Scientist: How does a nanobody grip a mostly helical surface where oily methionines lie among charged and polar side chains? The target is a carboxymuconolactone decarboxylase-like domain-containing protein from Clostridia, possibly just one domain of it.

Target: MDFKEMMENFKKENGEIPKPLELLGQLDESLVVNHMTDMMFTYSKEAIPQKYKVLIALSAAIALGSQPCILNYTMRAKMAGASVQEIMEAFAIAKFSKAGTTLSSSLPALEWLVNNK

Starting nanobody: QVQLVESGGGLVQPGGSLRLSCAASGSNFRFSFNGWYRQAPGKQRELVAHITSFGIARYADSVKGRFTISRDNAKNTVYLQMNSLKPEDTAVYYCNEMELKGGKGPPWVFLIEKSWGQGTQVTVSS

Backbone model:
Amino acid sequence: MDFKEMMENFKKENGEIPKPLELLGQLDESLVVNHMTDMMFTYSKEAIPQKYKVLIALSAAIALGSQPCILNYTMRAKMAGASVQEIMEAFAIAKFSKAGTTLSSSLPALEWLVNNK
Amino acid sequence: QVQLVESGGGLVQPGGSLRLSCAASGSNFRFSFNGWYRQAPGKQRELVAHITSFGIARYADSVKGRFTISRDNAKNTVYLQMNSLKPEDTAVYYCNEMELKGGKGPPWVFLIEKSWGQGTQVTVSS
């Protein structure tokens, strides 16, 4: 299948092409093809139903601080049947995980303070 | 409505070959991603082979070098050529199709919709 044909079909089915994929495709089509291929293989795994895969991705996006991904995965979670309560629990888990990282990352500063009162 | 019909299963001796076919209808086949899965009695269904609309194939380690997945866009059909069959390959084989399903919202907001066939039995036995 022609890469240009694939992108036109994506635009037809979804209205527009996400800007990062469009620009990456102009520079290196193989990176877009590999990205889409990896996405489909990821969703071919069956141990975790799609709703929970999307909630995991949402939590990862929150921890990484990516606003576009947070919005994207929130919408996809709703489409996949996640309740507002389930989405808020994913948010709470990500928030707490990030808080834990903040504590551990601060350890050298906390140790210095204890030793230099 | 996507419909998938498997054929080509049967009984074969160890070391033999079979070719499974999966005919698709009611889908945008040219742009879909397809796979073959199998389920042995008492086990979870597992991925055997997967092929993208670009023709890029991936295989489970247990079948690499023995099985080949391919697709024919003119016939809306996916094939699984199974060579050097072993008793461990005995299972019900299901074909599947994955399509991006957008909703109301930005174009990057979509789900993966999976459709499944009813399965075809493959038995490898003396």

Colleague: It has to cover the oily patches without stranding polar groups. The structures and binding effects here, however plausible, are computed rather than measured. Numbering is sequential along each chain, not by an antibody scheme. Edited residues are the binder's, the residues they touch are the target's, and the parent is the best design so far.

Scientist: P107 in CDR3 lies against the target's E16. Does P107G gain or lose affinity?

Colleague: It gains predicted affinity and becomes the parent. Glycine only grazes E16 and N72, while the binder's W108 picks up the target's F10. A small loop adjustment may suit this parent.

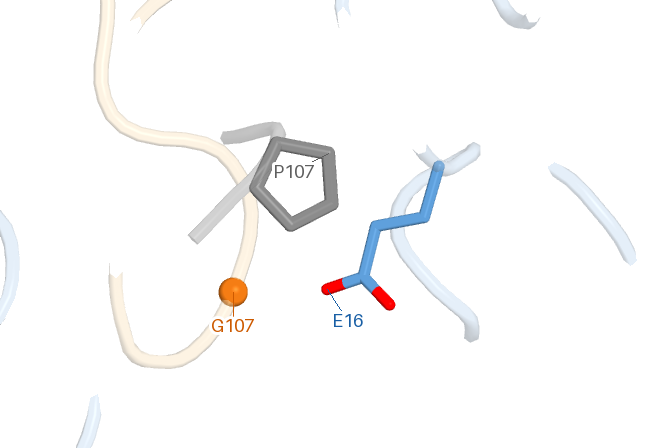
P107G near the target's E16, with old side chains gray, new ones orange and target residues blue. The close-ups each come from a single predicted structure, whose polar contacts are dashed; the discussion ignores those that don't recur across predictions.

Scientist: E99 in CDR3 has no steady contact. Does E99K improve the fit?

Colleague: Yes, predicted binding improves, and it carries forward. Lysine hardly reaches M40, but the binder's Y37 and L47 now pack against S44, and its H50 against M40. The benefit looks indirect.

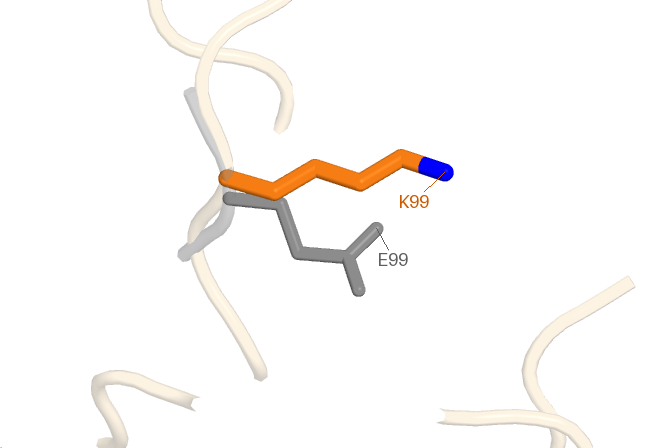
E99K, with no target residue close enough to draw.

Scientist: R58 in CDR2 forms a salt bridge with D38 and rests on F41. K101 brushes M79. W108 covers F10, P18, L21 and M39, its backbone hydrogen-bonded to N72. How do R58L, K101T and W108Y affect binding?

Colleague: Predicted favourability falls sharply, with no reliable pose. Removing a salt bridge or bringing a hydroxyl to an oily patch could hurt, but neither edit is isolated.

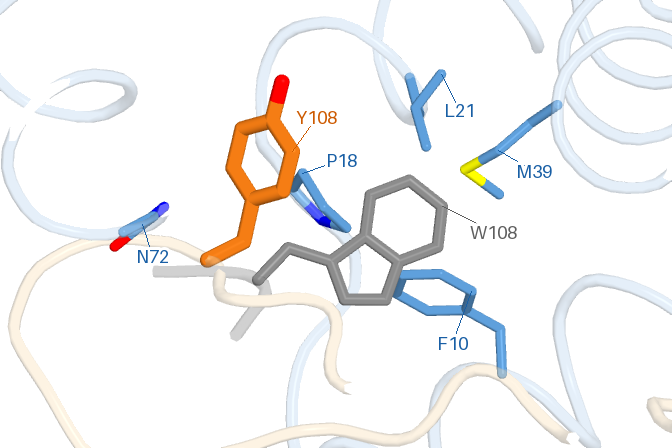
W108Y with the target's F10, P18, L21, M39 and N72.

Scientist: K114 in CDR3 pairs with E46 and hydrogen-bonds to the backbone of Y43 and S44. Is K114I worth pursuing?

Colleague: No, it is predicted to bind worse. Isoleucine just skims Y43, and the binder's Y37 and L47 lose their packing on S44. This spot probably needs lysine's charged, hydrogen-donating tip.

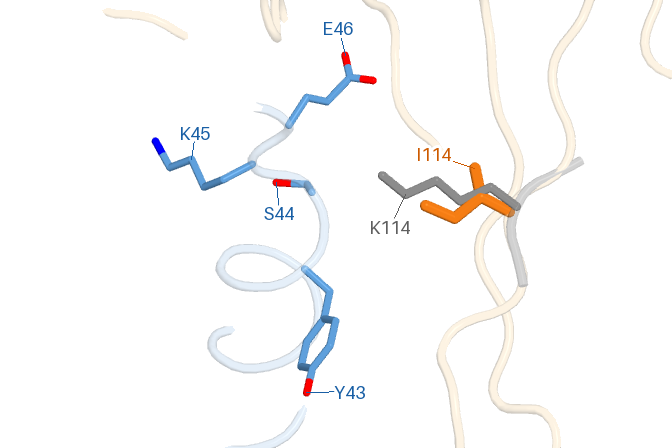
K114I with the target's Y43, S44, K45 and E46.

Scientist: F54 in CDR2 sits among M1, F3, M6 and V33. M98 contacts M40, Y43 and S44, and G102 grazes N14 and M79. Do F54I, M98Y and G102S make a better binder?

Colleague: No, a far poorer one in prediction, without a dependable pose. Isoleucine might underfill the oily cluster, or tyrosine crowd its neighbours; the causes cannot be separated.

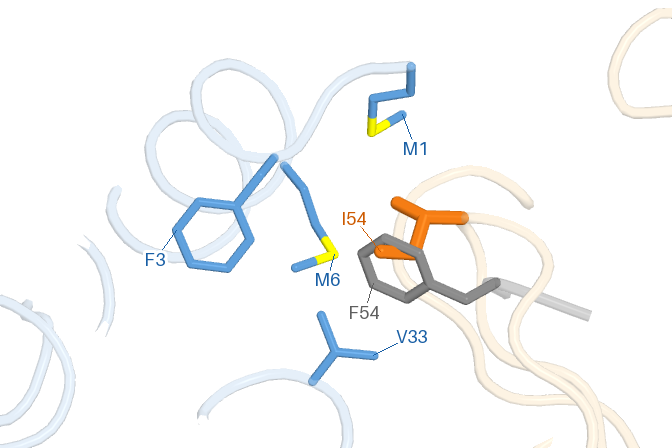
F54I with the target's M1, F3, M6 and V33.

Scientist: T52 in CDR2 rests on T37, G103 brushes N14, and W108 covers the F10 patch. Does the variant with T52D, G103S and W108F lose affinity?

Colleague: Yes, the predicted loss is large. Aspartate hydrogen-bonds to T37, serine finds no steady partner, and F108 lies against E16, off the oily patch. That displacement may matter, as may a new negative charge near the target's D38.

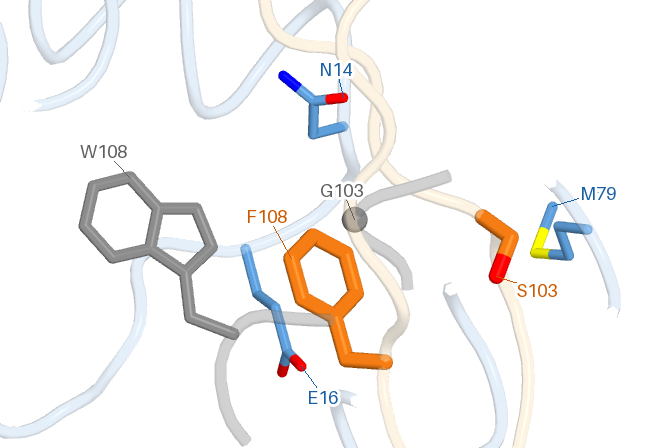
W108F and G103S with the target's N14, E16 and M79.

Scientist: M98 contacts M40, Y43 and S44, with G103 and W108 as before. Do M98Q, G103P and W108F together gain or lose affinity?

Colleague: They gain predicted affinity, giving a new parent. Q98 makes little contact, P103 meets M79, and F108 covers F10, N14 and P18, keeping the N72 bond. The binder's K104 adds packing on N14 and a hydrogen bond to K12's backbone. Proline may steady the loop, though no edit earns sole credit. Evidently W108F can work in different company.

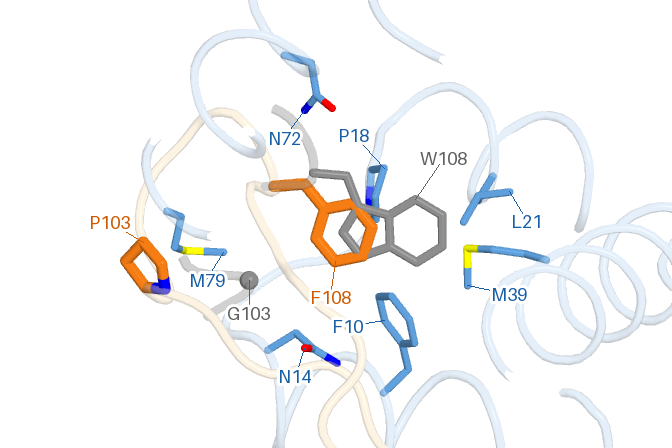
W108F and G103P with the target's F10, N14, P18, L21, M39, N72 and M79.

Scientist: P106 in CDR3 hardly reaches E16. Does P106R improve complementarity?

Colleague: No, predicted binding is about unchanged, so the parent stays. Arginine packs against M75 and the binder's G105 bonds to N14, but its G107 and F108 lose their bonds to N72. The changes may cancel.

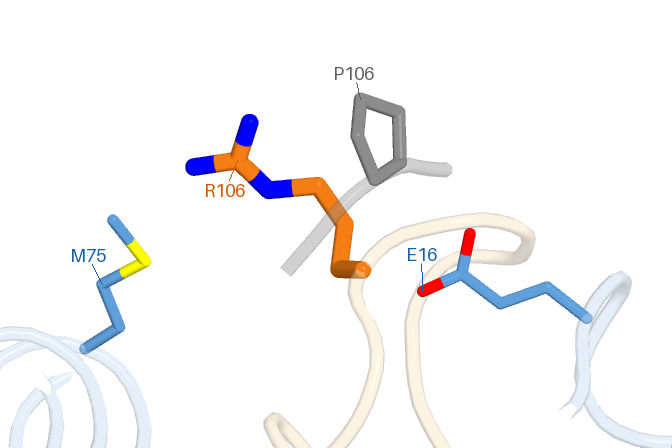
P106R with the target's E16 and M75.

Scientist: G105 grazes E16, F110 contacts M39 and R76, and K114 pairs with E46. What do G105Y, F110L and K114F do to binding?

Colleague: Predicted favourability goes down. Y105 reaches M75, L110 covers the F10 patch, and F114 meets S44 and Q50. But the salt bridge disappears, as do the binder's K104 contacts with K12 and N14. Given K114I, losing lysine is a likely contributor.

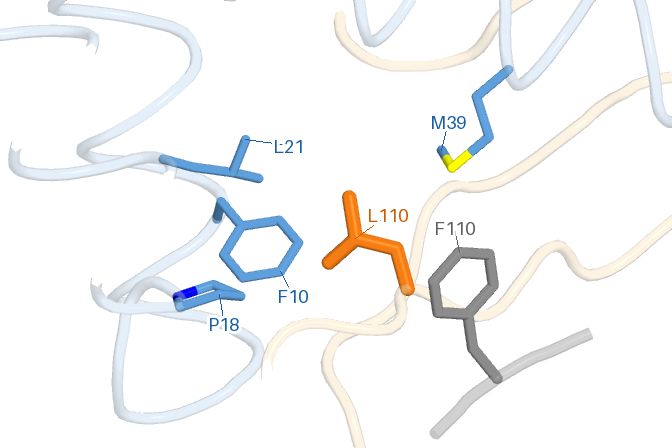
F110L with the target's F10, P18, L21 and M39.

Scientist: G102 now only brushes M79. Is G102F worth pursuing?

Colleague: No, its modelled binding is worse. The ring packs against F10, N14, P18 and L21, yet the binder's K104 releases K12 and N14, and its G107 releases N72. Filling that space apparently disturbs the rest of the loop.

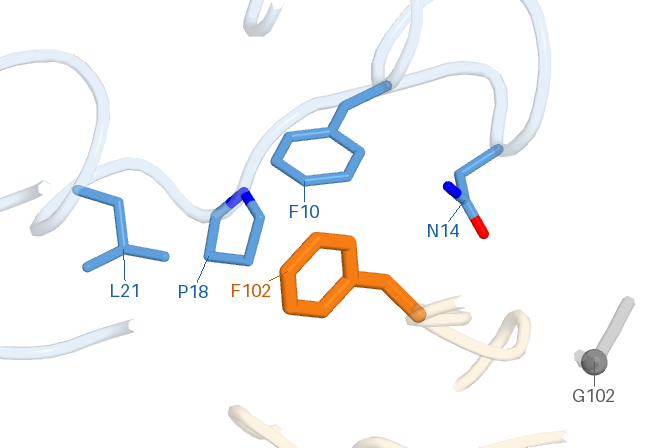
G102F with the target's F10, N14, P18 and L21.

Scientist: S53 in CDR2 touches M1, K101 grazes M79, and V109 lies on M75, R76 and M79. Do S53P, K101R and V109I beat the parent?

Colleague: Yes, this is the better predicted binder and the new parent. P53 and the binder's F33 pick up M6, R101 remains peripheral, and I109 covers M75 and M79. Nonpolar side chains plausibly suit these methionines, though the credit cannot be divided.

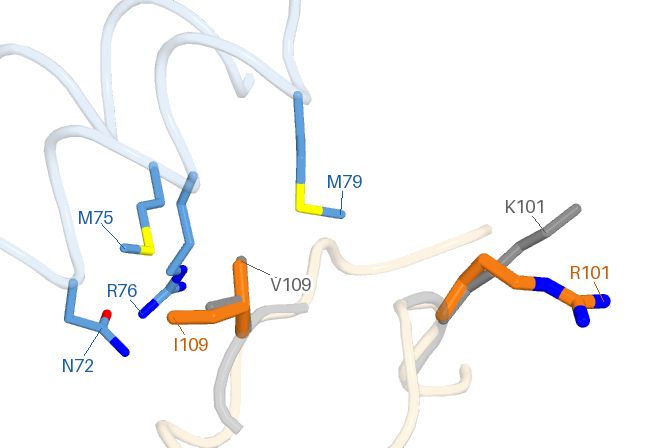
V109I and K101R with the target's N72, M75, R76 and M79.

Scientist: G107 hydrogen-bonds through its backbone to N72. Does the reversal G107P lose affinity?

Colleague: No, predicted affinity is roughly preserved, and the parent stays. Proline keeps a bond to N72 and adds packing on M75. Glycine's earlier advantage seems to depend on the surrounding sequence.

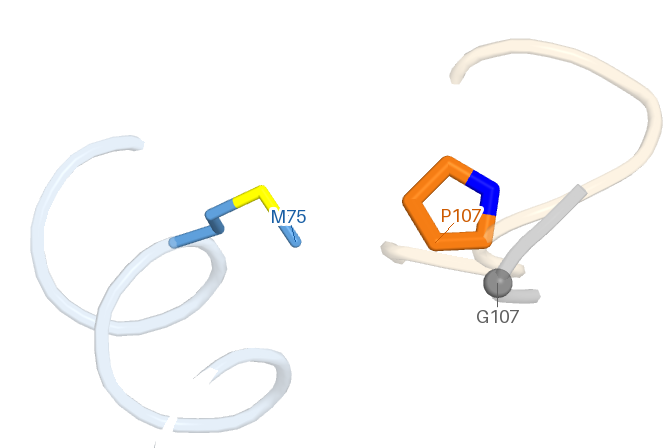
G107P with the target's M75.

Scientist: P106 skims E16, G107 bonds to N72, and L111 nestles among Q50, R76, M79 and A80. Do P106R, G107V and L111I gain or lose affinity?

Colleague: Neither, in prediction, so they are left behind. R106 grazes M75, V107 meets N14, E16 and P18, and I111 keeps all but R76. The binder's F108 loses F10 and its N72 bond, perhaps offsetting valine's packing.

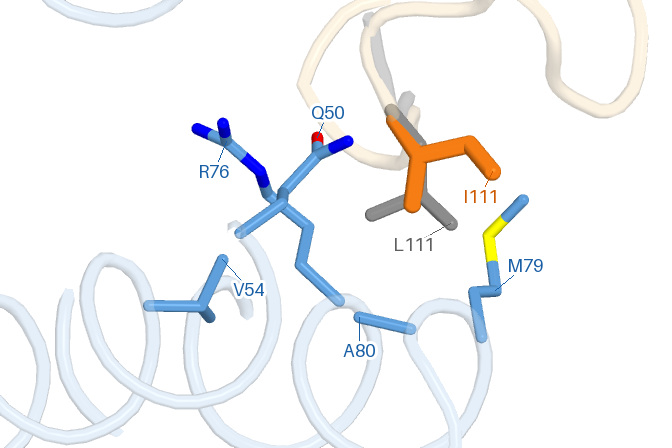
L111I with the target's Q50, V54, R76, M79 and A80.

Scientist: R101 and G102 brush M79, while I109 covers M75 and M79. Do R101Y, G102A and I109L improve the fit?

Colleague: No, predicted binding worsens greatly. Y101 skims N14, A102 contacts F10 and N14, and L109 leaves the methionines for N72 and R76. The binder's F108 loses F10, and its K104 lets go again. As with G102F, a side chain at 102 may redirect the loop, though it is not isolated here.

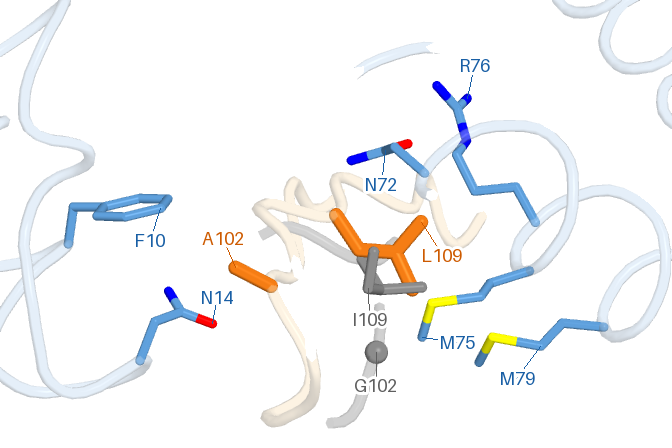
I109L and G102A with the target's F10, N14, N72, M75, R76 and M79.

Scientist: In CDR1, N28 hydrogen-bonds to N9 and R30 pairs with E5. I109 sits on its methionines. How do N28S, R30E and I109E affect binding?

Colleague: Predicted favourability drops steeply, and the pose shifts. S28 grazes E13, E30 moves to M1, and E109 to Y73. Glutamate probably suits neither the acidic E5 nor the oily methionines, but individual costs are unknown.

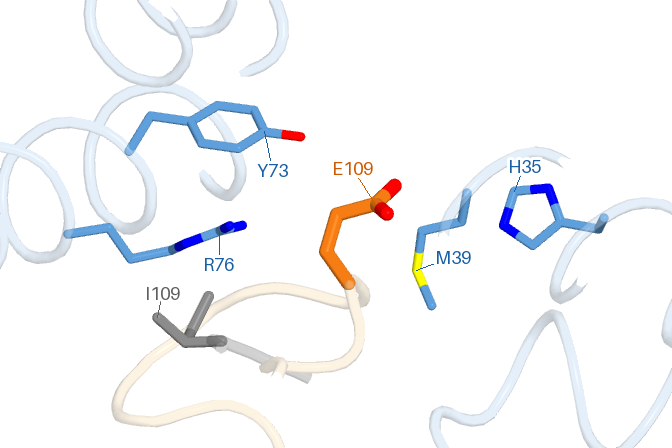
I109E with the target's H35, M39, Y73 and R76.

Scientist: Q98 skims M40 and S44, P103 contacts M79, and F108 covers F10, N14 and P18. Is reverting with Q98M, P103G and F108W worthwhile?

Colleague: No, it is predicted to bind worse. M98 regains its packing, but G103 hardly reaches M79, W108 lies on E16 and P18 without F10, and the binder's K104 loses its hold. That supports the earlier trio as a set.

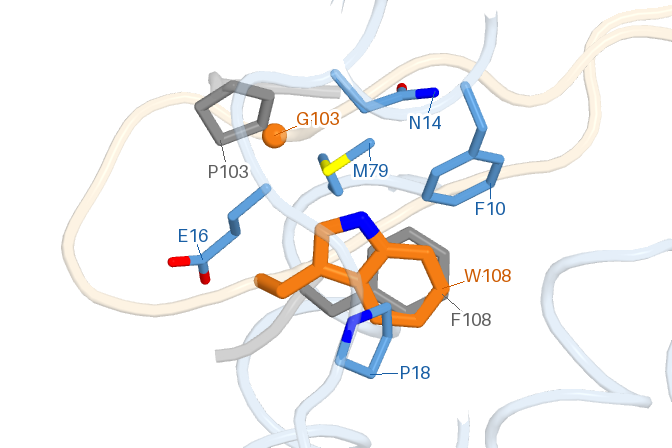
F108W and P103G with the target's F10, N14, E16, P18 and M79.

Scientist: F33 in CDR1 contacts M6 and M40, K99 brushes M40, and L100 rests on F10. Do F33Q, K99S and L100W give a better binder?

Colleague: No, a much poorer predicted one. Q33 bonds to M40's backbone but loses M6, S99 has no steady contact, and W100 leaves F10 for M6, M36, M39 and M40. Framework contacts with the target's S44 and E46 weaken, so tryptophan's bulk may unsettle the fit, though any of the edits could contribute.

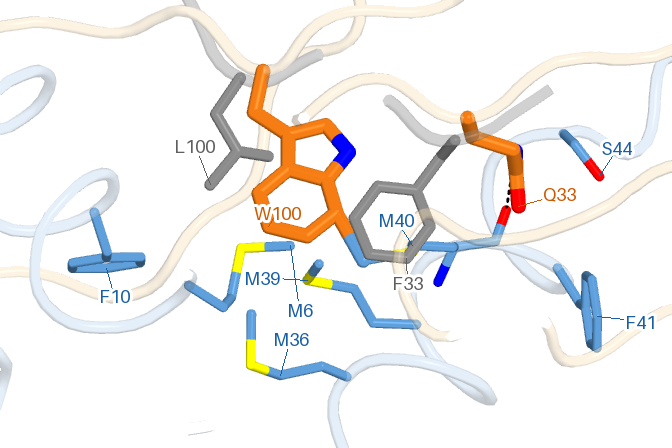
L100W and F33Q with the target's M6, F10, M36, M39, M40, F41 and S44.

Scientist: Starting again from L100 on F10, does L100M lose affinity?

Colleague: No, predicted affinity is about the same, and the parent stays. Methionine keeps F10 and adds M39, suggesting that either medium-sized nonpolar side chain serves.

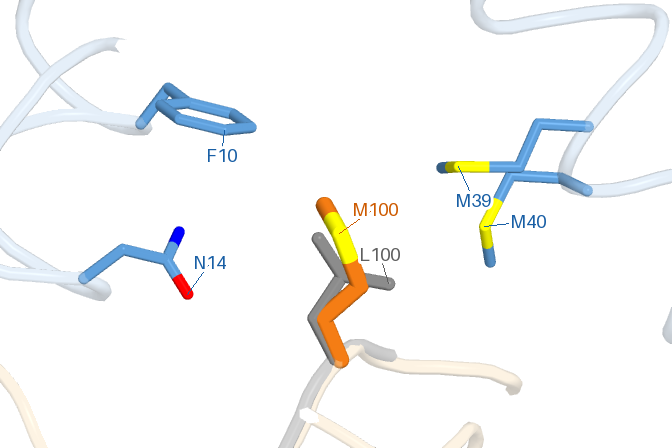
L100M with the target's F10, N14, M39 and M40.

Scientist: Which design is best overall?

Colleague: The one carrying S53P, M98Q, E99K, K101R, G103P, P107G, W108F and V109I. It has a confidently modelled interface and is predicted to bind far better than the start.

Final nanobody: QVQLVESGGGLVQPGGSLRLSCAASGSNFRFSFNGWYRQAPGKQRELVAHITPFGIARYADSVKGRFTISRDNAKNTVYLQMNSLKPEDTAVYYCNEQKLRGPKGPGFIFLIEKSWGQGTQVTVSS

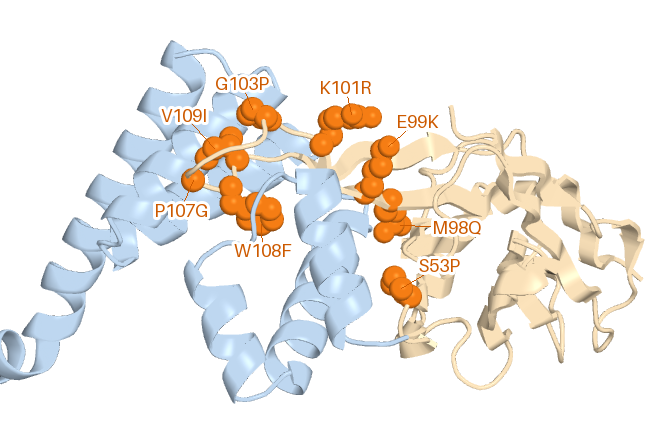
The final complex, with the target pale blue, the binder pale orange and side chains that differ from the start as orange spheres.

Scientist: What does this target want from a binder?

Colleague: The predictions favor nonpolar cover for its oily patches. The binder's F31, F33, P53 and F54 gather around the target's M6. Its L100 and F108 cover F10, F110 meets M39, and P103, I109 and L111 surround M79. Much of that support comes from grouped edits or contacts alone.

Polar partners complete the modelled interface. The binder's K114 pairs with E46 and has the clearest single-edit support, while its R30 and R58 meet E5 and D38. CDR3 also hydrogen-bonds to the target's K12, Q50, N72 and R76.

The predictions favor lysine over glutamate at binder position 99 and glycine at 102, with latitude at 106 and 107. They argue against an oily replacement for K114 and, less certainly, against bulk at 100 or acids at 30 and 109. Above all, they discourage gaining packing at one position by pulling the rest of CDR3 off its partners.